Mutating a nanobody against a Parcubacteria response regulatory domain

The chemical problem at this site was that greasy and charged groups sat side by side. The target, a response regulatory domain-containing protein from the Parcubacteria group, presented a helix bearing phenylalanine, leucine and valine next to a cluster of carboxylates, with an arginine and a lysine nearby. Covering such a surface buries nonpolar area, but also takes water away from charges.

Target sequence: MAEEIKKKIVIVEDDPFLNRVLLSKLKKFDFDIIQIKDGNKVMDIISKEMPDLILLDLMLPQKSGFEILADLKKDVKLKDIPVLILTNLGQDEEKKRGLSLGALEYLVKTDIKLEEIVEKINNYLKI

Starting nanobody (VHH): EVQLVESGGGLVQAGGFLRLSCELRGSTFGYNSSAWFRQAPGKEREFVAGMALGTAYSEFVKGRFTISRDNAKSTVYLQMSSLKPEDTAIYFCARRVPTKRGGTYTKELYWGRGTQVTVSS

Here is the predicted structure of the unmutated complex.
């Protein structure tokens, strides 16, 4: 009955309205979801939880998502965790920076629909 | 200079409907997340509906309320139907707006002044 292994997703996003929407939609897919609102807590939580995928906003109050991404990709134990950027920052320079730092995808909030985000998550998690 | 202008409240009979509006002025950023909250006398402010990349609703609306938006008008709507006396409250629009502050971007929370909805039996 409960033998299926849940995929674990960390969402790094400080917007409570978006977090509520993401949680509501992703709950339908039986994911184990951990939400982090404080950029300073990301490395510790990810090190403990070892998620299957990270959804990362770049616009965070205390530690930028670029710094977090760089720290993740420097860490021998964490660098292979797929990171999808989901952010308001849509300039070509910002996209190039995120991808060059090792993000798997760069998703701009104005350019993407929720259903597309879910599809990408499912594809990378092979569900 | 960011302002939220709410409208559409009023007095309505039970079973009726209203459409609340929340216009954002003073921002050029294309994306912002939005929510409606409500507060009845003597109670805590509570979440009603939210819109970001999708929608979320509180359990007590049970499909009676619909949040939507018109990006060309920078306006978020709350369509309320099958209204009940217990829906009587001040309804507040809240929007998280990207703002540039000191060379960095932040997401700032703005609240409207509230609009009264009164549902009579």
């Amino acid at each position: 009955m409960a033998e299926e292994i849940k995929k674990k997703i960390v969402i790094v996003e400080d917007d409570p309205f978006l977090n509520r929407v993401l949680l509501s939609k992703l709950k339908k897919f039986d994911f184990d979801i951990i939400q982090i609102k404080d950029g300073n807590k990301v490395m510790d939580i990810i090190s403990k939880e070892m998620p299957d995928l990270i959804l990362l906003d770049l616009m965070l109050p205390q530690k930028s998502g670029f710094e977090i991404l760089a720290d993740l990709k420097k860490d021998v134990k964490l660098k292979d965790i797929p990171v999808l950027i989901l952010t308001n920052l849509g300039q070509d320079e910002e996209k190039k920076r995120g991808l060059s730092l090792g993000a798997l995808e760069y998703l701009v909030k104005t350019d993407i629909k929720l259903e597309e985000i879910v599809e990408k998550i499912n594809n990378y998690l092979k569900i | 200079e960011v302002q939220l202008v709410e409208s559409g409240g009023g007095l309505v009979q039970a079973g009726g409907f209203l459409r609340l509006s929340c216009e954002l002025r003073g921002s050029t950023f294309g994306y912002n997340s939005s929510a409606w909250f409500r507060q009845a006398p003597g109670k805590e402010r509570e979440f009603v509906a939210g819109m970001a990349l999708g929608t979320a609703y509180s359990e007590f609306v049970k499909g009676r309320f619909t949040i939507s938006r018109d990006n060309a008008k920078s306006t978020v709507y709350l369509q309320m139907s099958s209204l009940k006396p217990e829906d009587t409250a001040i309804y507040f629009c809240a929007r998280r707006v990207p703002t540039k502050r000191g060379g960095t971007y932040t997401k700032e929370l703005y609240w409207g002044r509230g609009t009264q909805v009164t549902v009579s039996s």

All structures and binding effects here came from computation, not measurement. Numbering runs sequentially along each chain and follows no antibody scheme.

In the starting model, the binder's Ser33, Ala35, Phe37, Ala94, Arg96 and Leu109 surrounded target Phe17. From CDR2, Ala52 and Leu53 lay against target Leu18, while Lys107 in CDR3 reached the carboxylates. Each candidate was built on the current lead, which at first was this starting design.

G30H/Y31L, in CDR1, produced weaker predicted binding. Binder Tyr31 had rested against target Lys109, whereas leucine met Thr110 instead. Gly30 had grazed target Thr110, histidine found no stable partner, and binder Arg96 lost contact with target Pro16. An aromatic ring may have suited the lysine's long hydrocarbon stem better than leucine did, although the two mutations were not separated.

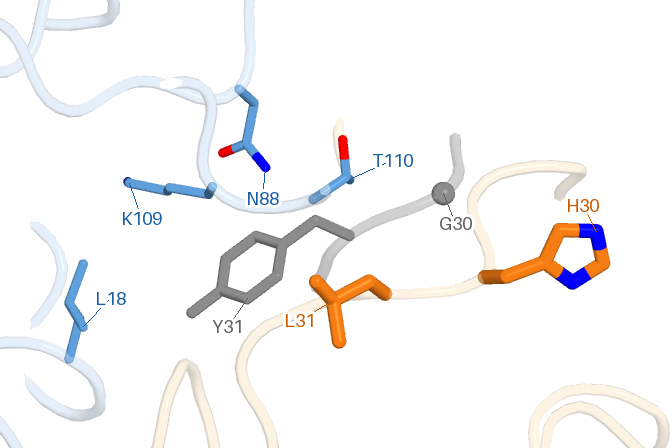
G30H/Y31L near target Lys109 and Thr110, with old side chains in gray, new ones in orange and target residues in blue. Dashes in these pictures mark polar contacts in a single prediction; only those that persist from model to model count as bonds in the text.

The binder bearing A52L/K107H was predicted to fall far short of the current lead. Ala52 had touched target Leu18, and Lys107 had formed salt bridges with target Glu13, Asp14 and Asp57, plus a hydrogen bond to the Met59 backbone. The mutant could not be placed reliably, so its contacts were unknown. Crowding by leucine and the loss of the lysine's charge were both plausible causes.

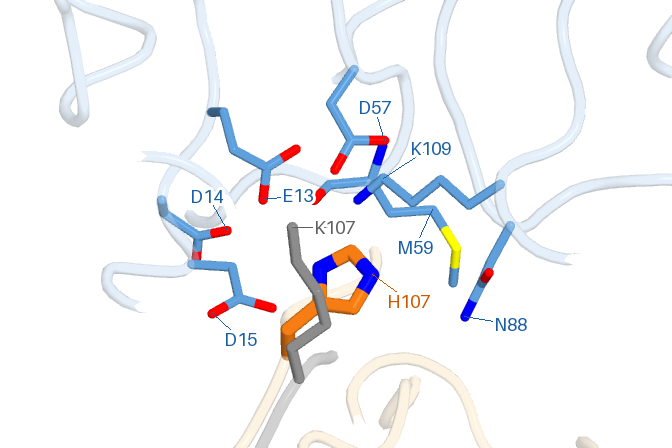
K107H with target Glu13, Asp14, Asp57 and Met59.

For T55V/A94M, computed affinity declined from the current lead. Binder position 55 in CDR2 only brushed target Val21 before and after. Met94 in CDR3 still touched target Phe17, but the surrounding contacts shifted: binder Phe47 gained that ring, Ser33 and Arg96 lost it, and Arg96 also left target Pro16. This suggested that the longer side chain disturbed an already filled pocket.

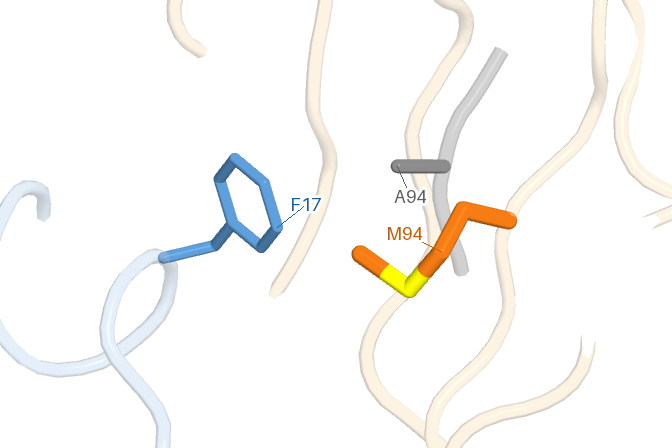
A94M beside target Phe17.

The expected effect of Y31S on affinity was detrimental. Like leucine before it, serine at this binder position contacted target Thr110 in place of Lys109. Because this mutation stood alone, it gave firmer support to the idea that a broad ring against the lysine was useful.

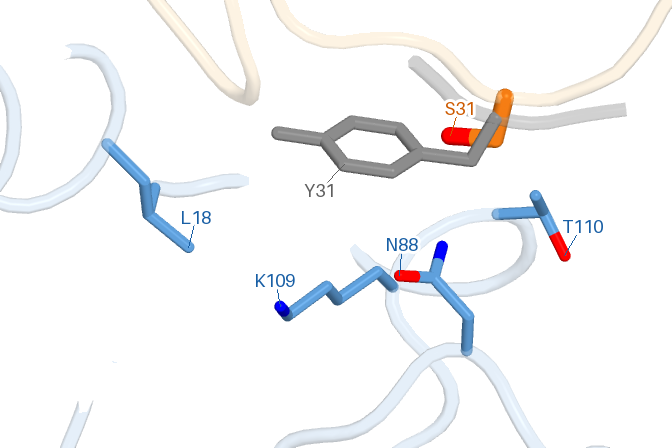
Y31S with target Leu18, Asn88, Lys109 and Thr110.

S34N/A52L gave much weaker predicted binding. Ser34 in CDR1 had been at the fringe of target Phe17, and Ala52 against target Leu18, but no trustworthy complex emerged for the mutant. Both candidates containing A52L had now fared very badly, which hinted at too little room for leucine there, without clearing either accompanying mutation.

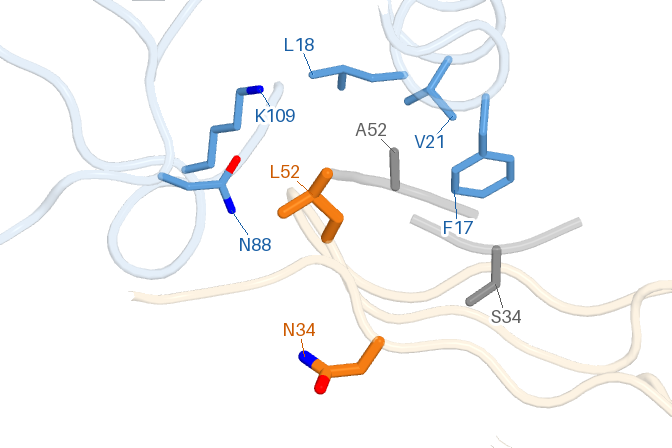
S34N/A52L near target Phe17, Leu18 and Val21.

The A56D binder performed about like the current lead in the predictions. Ala56 in CDR2 had leaned on target Arg20, and aspartate turned that contact into a salt bridge. The attraction may only have repaid the cost of partly dehydrating the charges, as often happens at protein surfaces. The mutation was not kept.

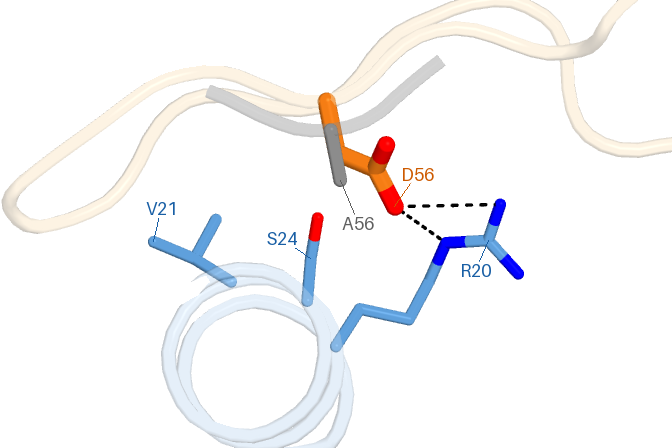
A56D with target Arg20, Val21 and Ser24.

With L53S, modelled affinity dropped steeply. Binder Leu53 had nestled among target Leu18, Leu86 and Lys109, and the serine variant had no dependable binding geometry. A small hydroxyl side chain presumably could not replace leucine's coverage of this largely nonpolar patch.

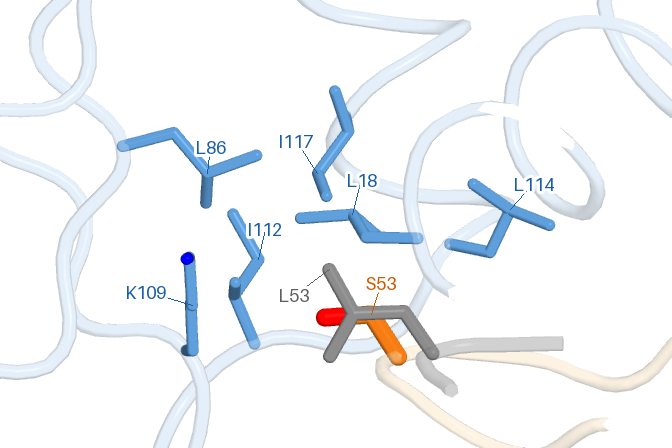
L53S among target Leu18, Leu86, Lys109 and Leu114.

A56Q had a detrimental effect on predicted affinity. The binder's glutamine lay against target Arg20 just as alanine had, so the contacts did not explain the loss. Possibly the amide paid a dehydration cost without the compensating charge that aspartate had offered.

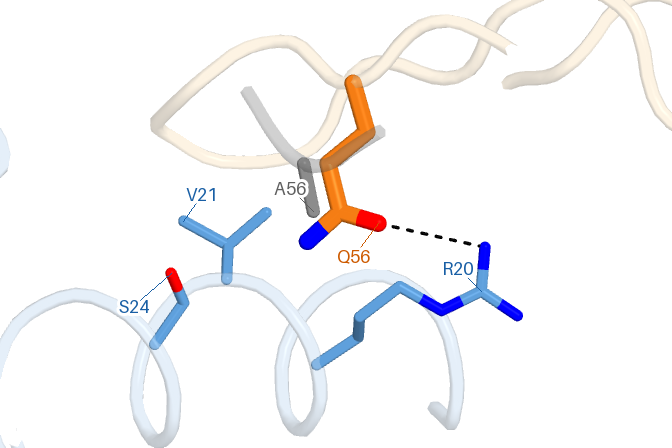
A56Q beside target Arg20, Val21 and Ser24.

What S34M produced was weaker computed binding. Serine and methionine at this CDR1 position both made only marginal contact with target Phe17, leaving no evident cause at the interface. An effect on the nanobody's own packing was conceivable but not shown.

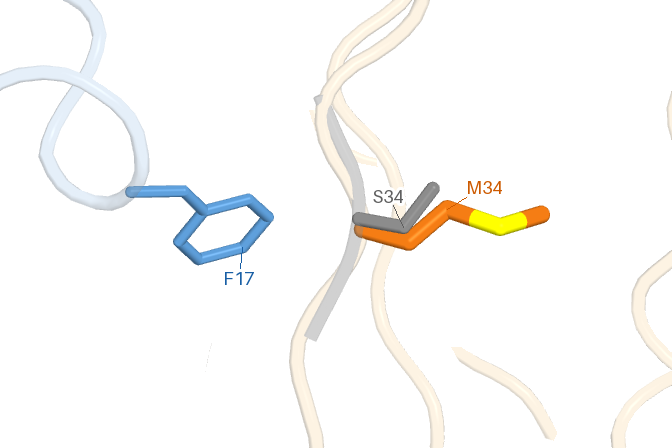
S34M near target Phe17.

The candidate carrying K107Y was predicted to roughly match the current lead. It gave up the salt bridges to target Glu13, Asp14 and Asp57 and the hydrogen bond to the Met59 backbone. Tyrosine still lay against Met59 and hydrogen-bonded to target Asn88, while binder Arg96 gained a salt bridge with target Asp15. A positive charge close to target Lys109 also disappeared. These changes apparently offset one another, and the current lead retained its lysine.

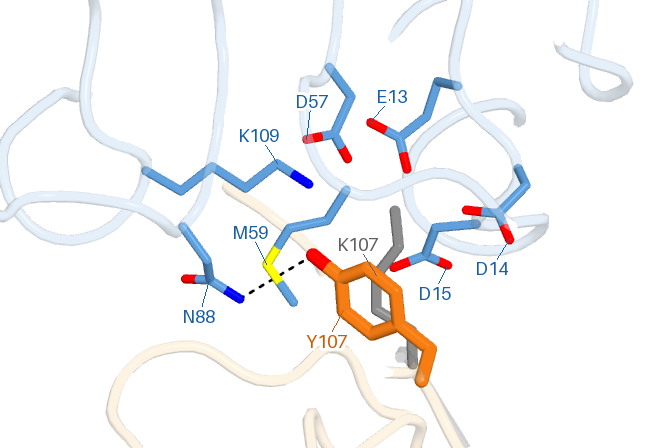
K107Y with target Glu13, Asp14, Asp57, Met59 and Asn88.

For T106W, computed affinity showed no real departure from the current lead. Tryptophan at this CDR3 position merely skimmed target Met59, as threonine had. The extra bulk seemingly found little to cover, and it was not carried forward.

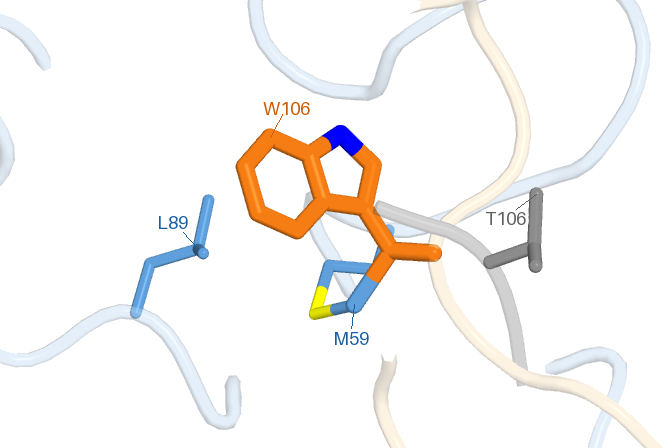
T106W near target Met59 and Leu89.

The predicted effect of Y31K/G54N was strongly detrimental. Binder Tyr31 had lain along target Lys109, and Gly54 in CDR2 had lightly touched target Val21 and Leu114. No reliable arrangement was found for the mutant. Lysine facing lysine could have been repulsive, and replacing glycine could have strained the loop, but neither explanation was tested alone.

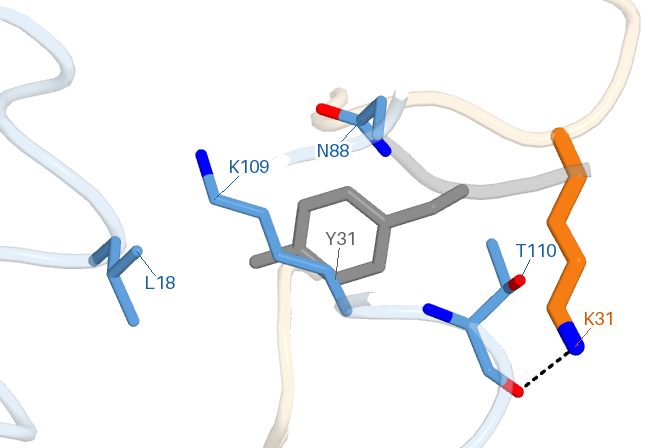
Y31K with target Asn88, Lys109 and Thr110.

F29Y/G54S led to weaker modelled binding. Neither ring at CDR1 position 29 held a steady contact with the target, and Ser54 remained on the edge of target Val21 and Leu114, like glycine. Nearby, however, binder Ala56 lost its contact with target Arg20. That fitted a small shift in CDR2 once its glycine was gone, though F29Y might also have contributed.

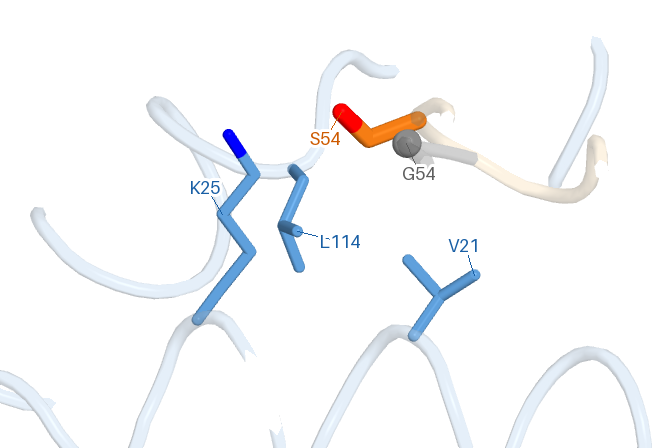
G54S near target Val21, Lys25 and Leu114.

The binder bearing Y31F/R96L outperformed the current lead by a wide predicted margin. Phe31 preserved the ring against target Lys109. In CDR3, Arg96 had formed a salt bridge with target Asp14 and touched Asp15, Pro16 and Phe17, of which leucine retained only Asp15 and Phe17. Binder Lys107 also stopped packing against target Met59.

The contacts alone therefore did not account for the gain. One reading was that leucine made a better nonpolar wall beside target Phe17 and was cheaper to bury than arginine. Removing the tyrosine hydroxyl could have helped in a similar way, so the credit belonged to the pair. This candidate became the current lead.

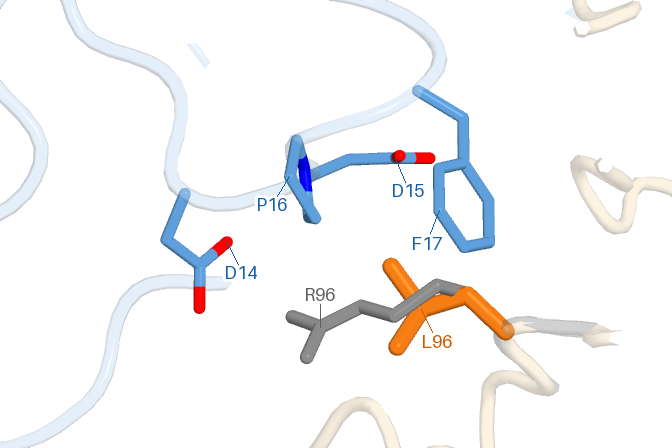
R96L with target Asp14, Asp15, Pro16 and Phe17.

Adding F29N/L53Y brought a decline in expected affinity from that new lead. Binder Leu53 had contacted target Leu18 and Leu86. Tyrosine kept Leu18, reached Lys109, Thr110 and Leu114, and hydrogen-bonded to Asn88, but no longer met Leu86. Meanwhile binder Phe31 came off target Lys109, and Asn29 lost the faint contact that Phe29 had made with target Asn88. The tyrosine may have gained its wider reach at the expense of a snug fit and of the neighboring ring. Neither mutation was kept.

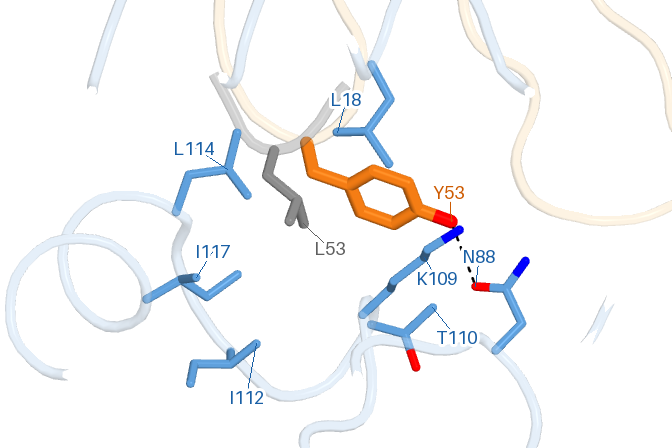
L53Y among target Leu18, Asn88, Lys109, Thr110 and Leu114.

The computed effect of A56V on affinity was beneficial. In the current lead, binder Ala56 touched target Arg20 and Val21, and valine kept the same partners. Its branched hydrocarbon probably covered the arginine's stem and the adjacent valine more fully, without the dehydration cost of aspartate or glutamine. A56V joined Y31F/R96L in the current lead.

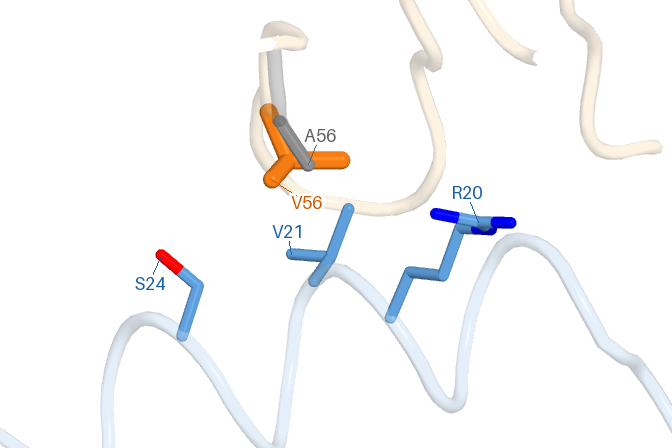
A56V with target Arg20, Val21 and Ser24.

P98T/T106V, both in CDR3, produced tighter predicted binding. Pro98 had only grazed target Met59 and Asn88, whereas threonine settled against Met59 and hydrogen-bonded to Asn88. Val106 stayed as peripheral to Met59 as Thr106 had been. Elsewhere, binder Phe29 gained packing and a backbone hydrogen bond with target Asn88, binder Val56 reached target Ser24, and binder Tyr105 let go of target Met59 and Leu89. With a methyl and a hydroxyl, threonine seemed well matched to a methionine beside an asparagine, but its share of the gain was not isolated. Both mutations were kept.

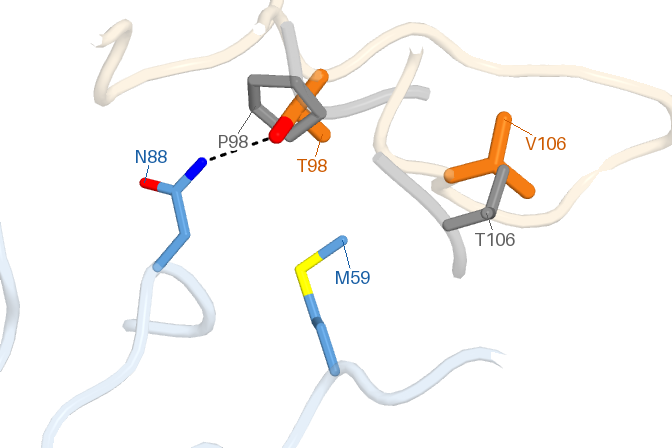
P98T/T106V beside target Met59 and Asn88.

The best design overall was thus Y31F/A56V/R96L/P98T/T106V, which had a confidently modelled interface and was predicted to bind far better than the starting nanobody.

Final sequence: EVQLVESGGGLVQAGGFLRLSCELRGSTFGFNSSAWFRQAPGKEREFVAGMALGTVYSEFVKGRFTISRDNAKSTVYLQMSSLKPEDTAIYFCARLVTTKRGGTYVKELYWGRGTQVTVSS

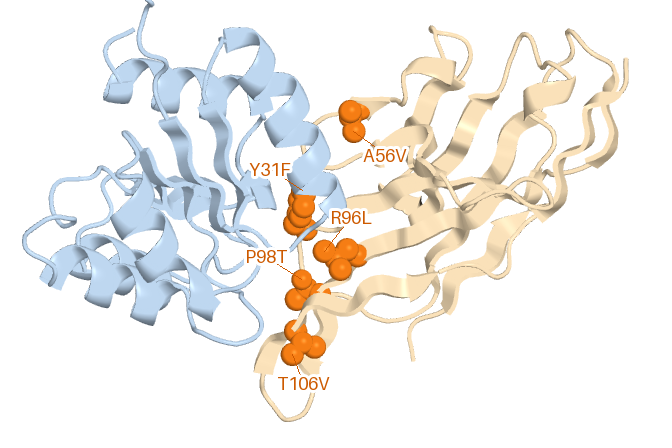
The whole final complex, with the target in pale blue, the binder in pale orange and side chains that differ from the start as orange spheres.

Taken together, the predictions favored a mostly nonpolar pocket around target Phe17, built from binder Ala35, Phe37, Ala94, Leu96 and Leu109, with Ser33 hydrogen-bonding to target Asp15. They also favored an aromatic ring at binder position 31 against target Lys109, leucine at 53 against target Leu18 and Leu86, and a compact hydrophobe at 56 along target Arg20 and Val21. On the polar side, the best design used threonine at 98 and the CDR1 backbone to hydrogen-bond with target Asn88. Binder Lys107 paired with the carboxylates, although tyrosine served about equally well through different contacts.

The predictions argued against serine at binder positions 31 or 53, methionine at 34 and glutamine at 56. Less certainly, since the evidence came from paired mutations, they argued against enlarging Ala52, Leu53 or Ala94 and against replacing Gly54. An added salt bridge or a wider spread of contacts did not by itself improve predicted binding, and this target appeared to prefer side chains sized to the available space.